# Substitutions in a nanobody against a Caballeronia twin-arginine translocation signal domain-containing protein

The site on this Caballeronia twin-arginine translocation signal domain-containing protein poses a problem of mixed chemistry. Its helices expose aromatic and aliphatic side chains, with charged residues close by, so a binder has to cover a greasy surface while accommodating groups that prefer water.

Target sequence: MRHARREFLAGASLAAAGAWALPPASMPGDVDSDHDRSRLTVVVDESLADSRAFALRARMQGARIVPSRNEIGMLWFERLLPAASRGDALAGLTSHADAFLLTRFALASGMRVTRRPLGAHALVAWRIERDA

Starting nanobody (VHH): QVQLQESGGGLVQPGGSLRLSCAASGFTFSSAAMYWVRQAPEKGLEWVSTITNNGGDTYYKESVKGRFTVSRDNAKNTLYLQMNSLKPEDAAQYYCATVLTDSSGNPTTYRGQGTQVTVSS

A model of the two together, with the target as the first chain:
Amino acid sequence: MRHARREFLAGASLAAAGAWALPPASMPGDVDSDHDRSRLTVVVDESLADSRAFALRARMQGARIVPSRNEIGMLWFERLLPAASRGDALAGLTSHADAFLLTRFALASGMRVTRRPLGAHALVAWRIERDA
Amino acid sequence: QVQLQESGGGLVQPGGSLRLSCAASGFTFSSAAMYWVRQAPEKGLEWVSTITNNGGDTYYKESVKGRFTVSRDNAKNTLYLQMNSLKPEDAAQYYCATVLTDSSGNPTTYRGQGTQVTVSS
Repeated sequence: MRHARREFLAGASLAAAGAWALPPASMPGDVDSDHDRSRLTVVVDESLADSRAFALRARMQGARIVPSRNEIGMLWFERLLPAASRGDALAGLTSHADAFLLTRFALASGMRVTRRPLGAHALVAWRIERDA
Repeated sequence: QVQLQESGGGLVQPGGSLRLSCAASGFTFSSAAMYWVRQAPEKGLEWVSTITNNGGDTYYKESVKGRFTVSRDNAKNTLYLQMNSLKPEDAAQYYCATVLTDSSGNPTTYRGQGTQVTVSS
């Protein structure tokens, strides 16, 4: 039992350690009436189990999920910019290379970026939001 | 009002070269990353290249690496794309673009009218 709990926590630790990048869950009855709470769009790298687990957590909180199947520049222009233009926050748990490029594009667009490398696999949790 | 005006397109043979320019006004050009994107008739909008505000970092779509070079002259508020070894698949309307925050803090994409690149066999 203790080993199973330890293995379960270790097996989900990167997705849980990255959860700071997700906004707090909305209160029931306040979801669409709270002007301070943006909708969330989350990038998933479907080749990475930890990214899929992170995205599942976000989807259970109501986030839109966008796969990173295209080149990073196309992902930014075709999927992420429209979401951010609606006021969405953006987040992900992805490779270092993807996180670097996406957050670099966001900074160049005047948005606020927070990122933290996680684990020995060089995964990065990141959050992009407007910087009013 | 943000204005972007592309120029330098035209008809070129495969293997040829063109240099595109984009004149920018209505925003602080030296503070903004700039982008080249393109659109062929039967395809959606396709990212080509990105350059940071100071020109220190450049990024390219894989299929154009080694053939295209993006650059900028912040003193002239001008963005450039040098296109060498052009292929028929490079034929498209080329746009320069930037992303700036609006008064609500939301990012908004601005593009020019584009310039046509045609590669004839």

Every structure and every effect on binding described here comes from computation, not experiment. Residues are numbered sequentially along each chain, not by an antibody scheme.

At the start, binder Y35, V37, W47 and T109 gather around target F77. In CDR2, binder D57 forms a salt bridge with target R104, while CDR3 reaches across target L81, A84, S85, S109 and M111 to R130. Each variant is made from the template, the best design so far, and compared with it. All substitutions are in the binder.

## G105Q and P107N

The G105Q/P107N variant is predicted to lose affinity for the target. In the template's CDR3, G105 grazes target R130, while P107 rests on target L81, A84, S85 and M111. The variant cannot be placed reliably. A polar amide may suit that largely nonpolar patch poorly, though losing the flexible glycine could also matter.

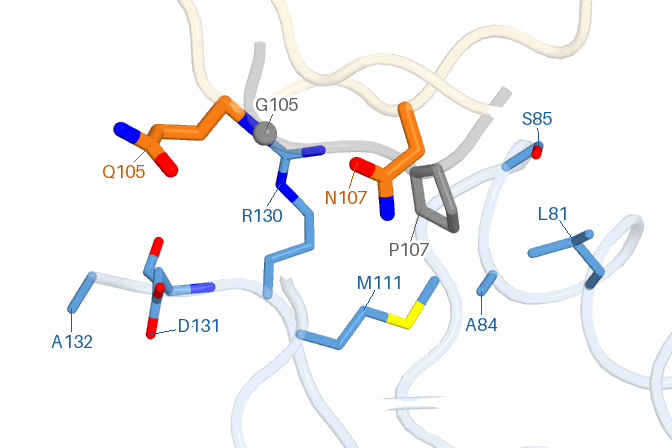
P107N and G105Q near target L81, A84, S85, M111 and R130, with old side chains in gray, new ones in orange and target residues in blue. The close-ups each come from a single predicted structure, whose polar contacts are dashed; only those that persist from model to model count as bonds in the text.

## Y35H and T109A

Under Y35H and T109A, modelled binding is worse. Binder Y35 in CDR1 and T109 in CDR3 both lie against target F77 in the template. No dependable pose emerges for the variant, but both replacements are smaller, so poorer coverage of that ring is a plausible cause.

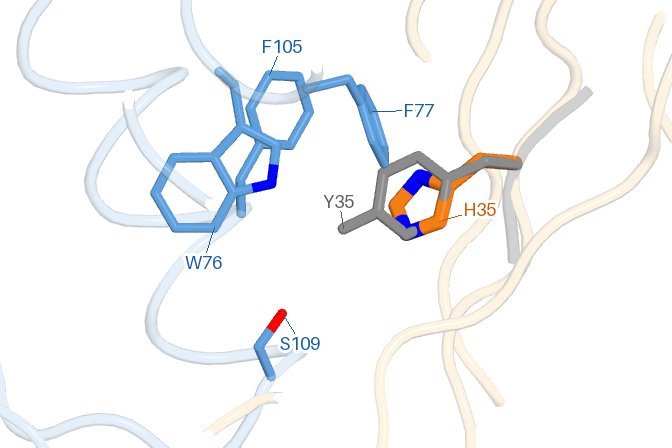
Y35H beside target W76, F77, F105 and S109.

## V99N and P107Y

For the V99N/P107Y variant, predicted binding deteriorates. Binder V99 in CDR3 touches target L81 and S109, sharing the leucine with binder P107. The new contacts are uncertain. Either added polarity at 99 or a bulky ring at 107 could disturb this packing.

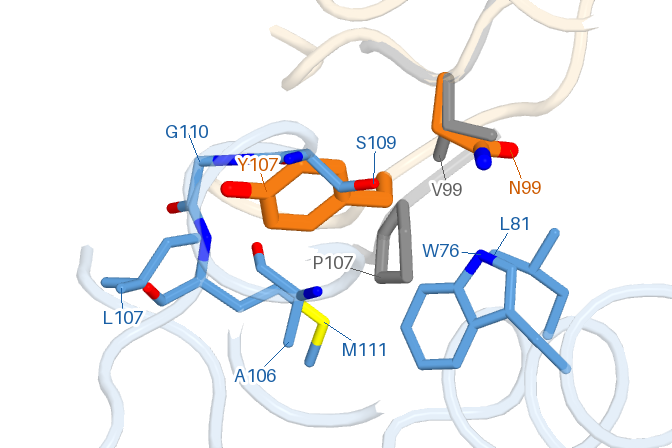
P107Y and V99N laid onto the template's pose, near target W76, L81, S109 and M111.

## V99L

The computed affinity of the V99L variant, set against the template, comes out behind. Valine's fit against target L81 and S109 gives way to an ill-defined complex. Leucine is also hydrophobic, but it is longer and branches farther from the backbone, which suggests that shape matters here.

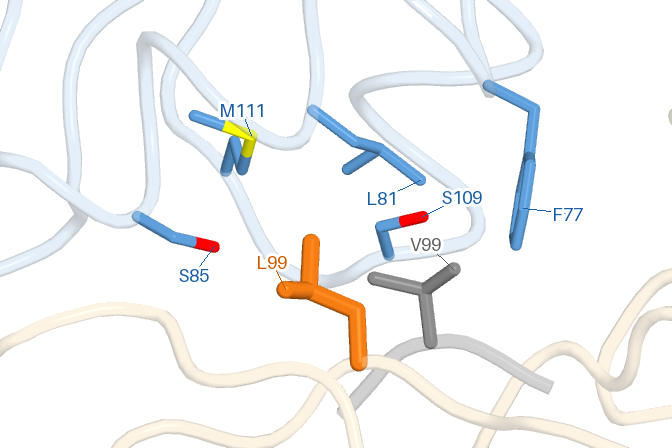
V99L among target F77, L81, S85, S109 and M111.

## S104M and N106D

By the model's reckoning, the S104M/N106D variant is a weaker binder than the template. Both original CDR3 residues hydrogen-bond to target R130, S104 through a backbone contact. Aspartate might seem a natural partner for arginine, yet the variant finds no convincing pose, and the contacts do not explain why.

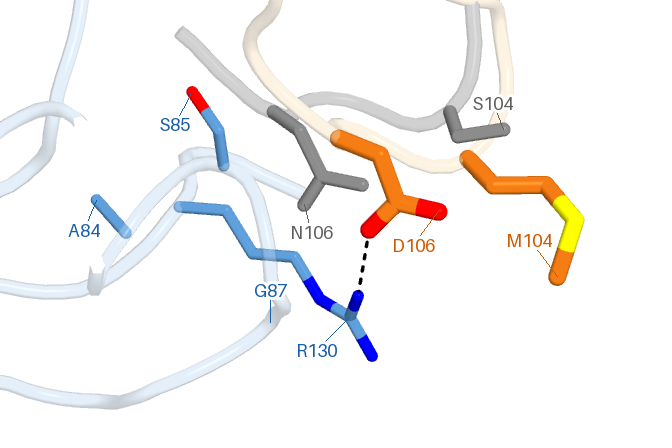
N106D and S104M near target A84, S85, G87 and R130.

## V99P

In this binder, V99P reduces predicted binding. The valine that meets target L81 and S109 is gone, and the variant's placement is unresolved. Proline restricts the backbone and removes its amide hydrogen, so it may distort CDR3 as well as fill the space differently.

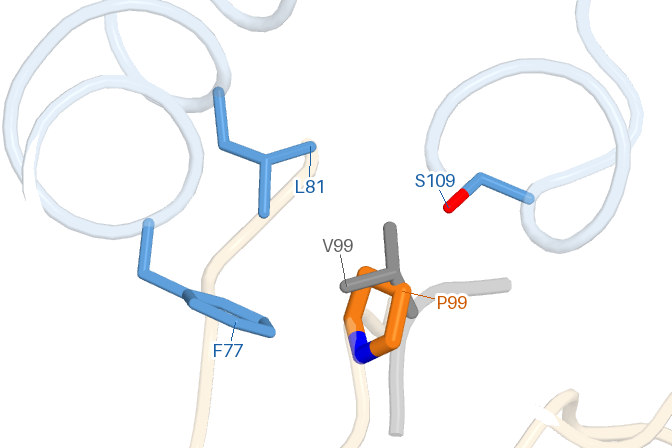
V99P beside target F77, L81 and S109.

## T101V and N106S

The T101V/N106S variant is expected to keep roughly the affinity of the template. In CDR3, T101 skims target S109 and G110, and V101 only brushes target S109. Binder S106 preserves the hydrogen bond to target R130, and binder Y59 gains one to target R104. A small neutral polar residue thus seems adequate at 106. Neither substitution is carried forward.

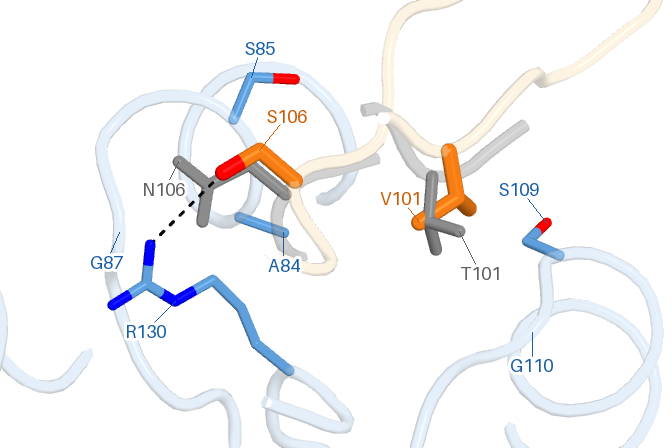
T101V and N106S with target S85, S109, G110 and R130.

## L100N and N106D

Under L100N and N106D, computed binding is worse. In the template's CDR3, L100 hardly reaches target S109, and N106 hydrogen-bonds to target R130. The variant gives no trustworthy contacts. This second loss involving N106D casts suspicion on the aspartate, although each time another substitution accompanies it.

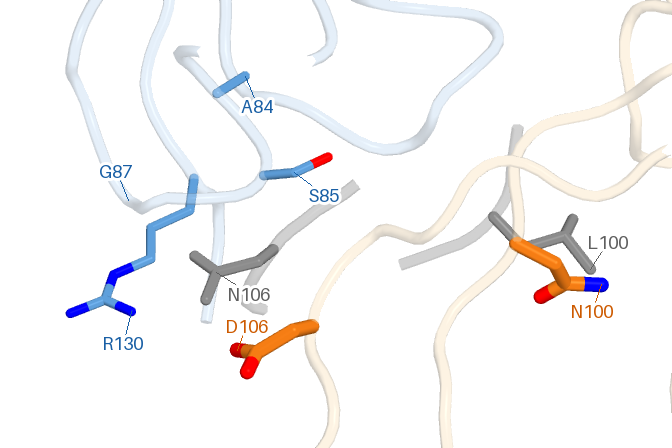
N106D and L100N laid onto the template's pose, with target A84, S85, G87 and R130.

## V99T and G105W

For the V99T/G105W variant, binding is predicted to deteriorate. Threonine keeps valine's branched shape but would bring a hydroxyl toward target L81, while tryptophan adds great bulk where glycine just reaches target R130. Without a well-defined complex, either could be responsible.

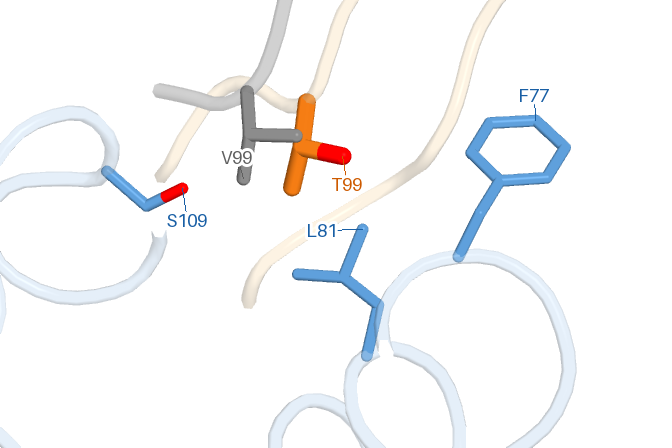
V99T next to target F77, L81 and S109.

## S104E

The modelled affinity of the S104E variant comes out about even with the template's. The backbone hydrogen bond to target R130 persists, and binder Y59 gains packing and a hydrogen bond with target R104. Glutamate forms no salt bridge, so this side chain appears to add little. The template is unchanged.

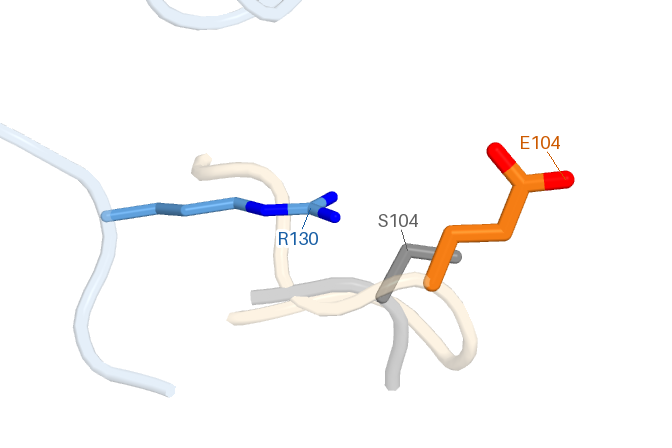
S104E beside target R130.

## T52V and T101V

By the model's reckoning, the T52V/T101V variant is a far stronger binder than the template. In CDR2, T52 only grazes target R104, whereas V52 packs against target F105. In CDR3, V101 settles onto target G110, which threonine merely skims.

Each substitution swaps a hydroxyl for a methyl group at nearly constant size, which probably makes burial against the target easier. T101V brings no gain when paired with N106S, hinting that V52 or the combination matters, but T52V is not tested alone. This variant becomes the template.

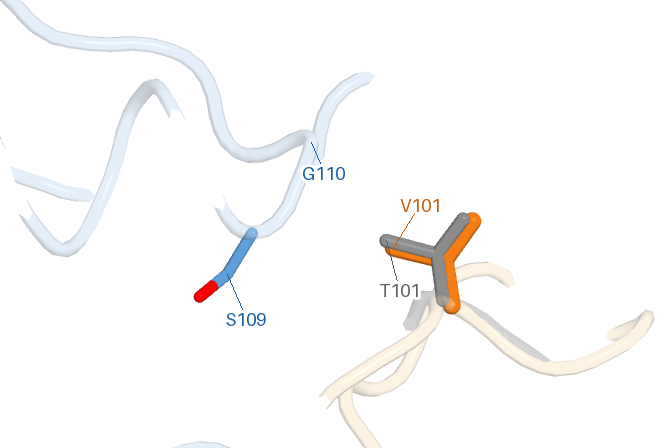
T101V with target S109 and G110.

## S104D and T109I

In this binder, S104D with T109I boosts predicted binding. Binder D104 retains the backbone hydrogen bond to target R130, and I109 lies against target F77, as threonine does. The partners are the same, so the contacts alone do not explain the gain, though isoleucine's larger nonpolar surface may help. Both substitutions join the template.

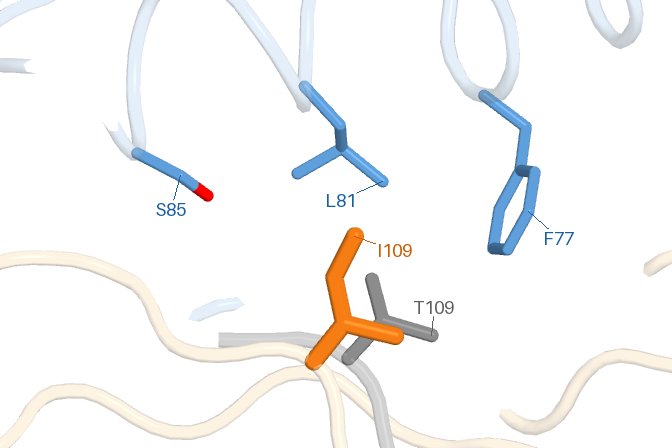
T109I near target F77, L81 and S85.

## Y35V

The Y35V variant is predicted to lose a great deal of affinity. In the current template, binder Y35 packs against target W76 and F77 and hydrogen-bonds to that tryptophan. With valine, no reliable pose remains. The likely reason is that a short aliphatic side chain supplies neither tyrosine's reach nor its hydroxyl, consistent with the earlier loss involving histidine.

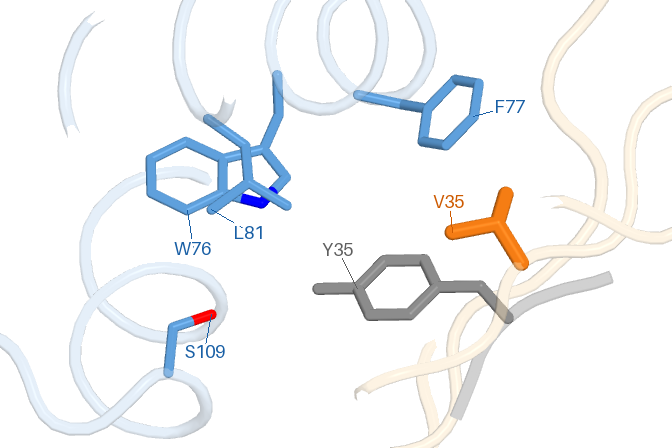
Y35V with target W76, F77, L81 and S109.

## P107V

Under P107V, modelled binding is better. Valine keeps proline's contacts with target A84, S85 and M111, including the backbone hydrogen bond to S85. The changes lie elsewhere: binder A97 now meets target F77, binder V101 reaches target M111, and binder I109 meets target L81, while framework residue E62 loses its packing against target E71.

Releasing proline's constraint may let CDR3 settle more closely while keeping a compact nonpolar group on this patch. The template takes on V107.

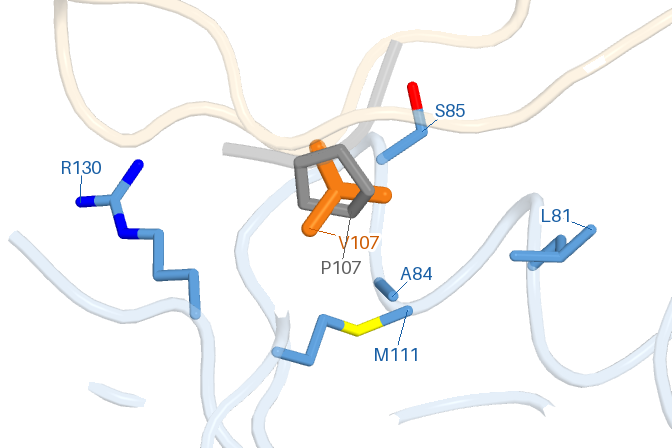
P107V among target L81, A84, S85, M111 and R130.

## A33P and I109K

For the A33P/I109K variant, computed binding deteriorates sharply. In CDR1, P33 packs against target A108 and S109, where alanine only brushes A108. However, binder K109 gives up isoleucine's contact with target L81 and merely grazes target P82 and S85, and binder V99 loses its contact with target S109. Lysine's charge probably suits this hydrophobic surface poorly, but proline could also be displacing V99.

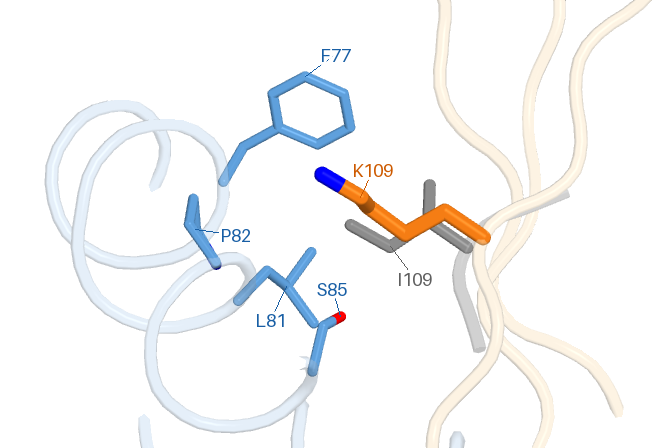
I109K near target F77, L81, P82 and S85.

## N106E and V107S

The predicted affinity of the N106E/V107S variant comes out far behind the template's. In the template, binder N106 hydrogen-bonds to target R130, and V107 covers target A84, S85 and M111. The variant has no credible placement. Serine offers less nonpolar surface, and glutamate again puts an acid at 106, so either may contribute.

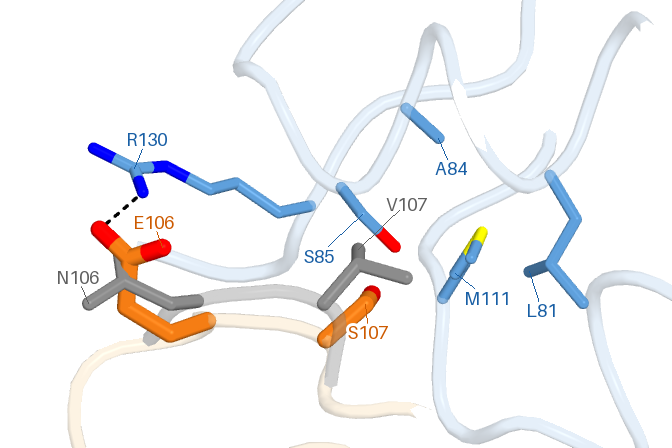
V107S and N106E with target L81, A84, S85, M111 and R130.

## The resulting design

The best design carries T52V, T101V, S104D, P107V and T109I. It is predicted to bind far better than the starting nanobody, and its interface is modelled with confidence.

Final sequence: QVQLQESGGGLVQPGGSLRLSCAASGFTFSSAAMYWVRQAPEKGLEWVSTIVNNGGDTYYKESVKGRFTVSRDNAKNTLYLQMNSLKPEDAAQYYCATVLVDSDGNVTIYRGQGTQVTVSS

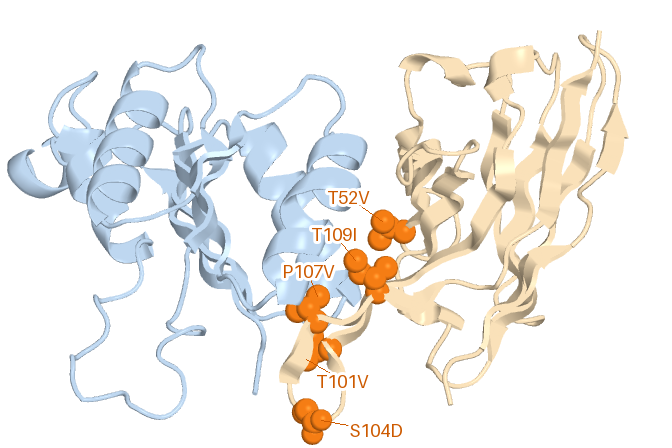
The whole final complex, with the target in pale blue, the binder in pale orange and the side chains that differ from the start as orange spheres.

## What this target wants from a binder

The predictions favor close nonpolar coverage of target F77 and L81. Binder Y35, V37, W47 and A97 surround the phenylalanine, while V99 and I109 cover the leucine. Single substitutions support keeping tyrosine at 35, where it also hydrogen-bonds to target W76, and valine at 99.

Around this core, they favor compact hydrophobic residues: V52 on target F105, V101 on target G110 and M111, and V107 on target A84, S85 and M111. Only V107's benefit is isolated; V52, V101 and I109 arrive in paired substitutions. The favored design also keeps binder D57's salt bridge to target R104 and a neutral hydrogen-bonding residue at 106 for target R130. Binder position 104 accepts serine or an acid.

The predictions disfavor shrinking binder Y35 or reshaping V99, even to leucine. On the weaker evidence of paired substitutions, they also disfavor polar residues at 99, large replacements for G105, acids at 106, polar or bulky residues at 107, and alanine or lysine at 109.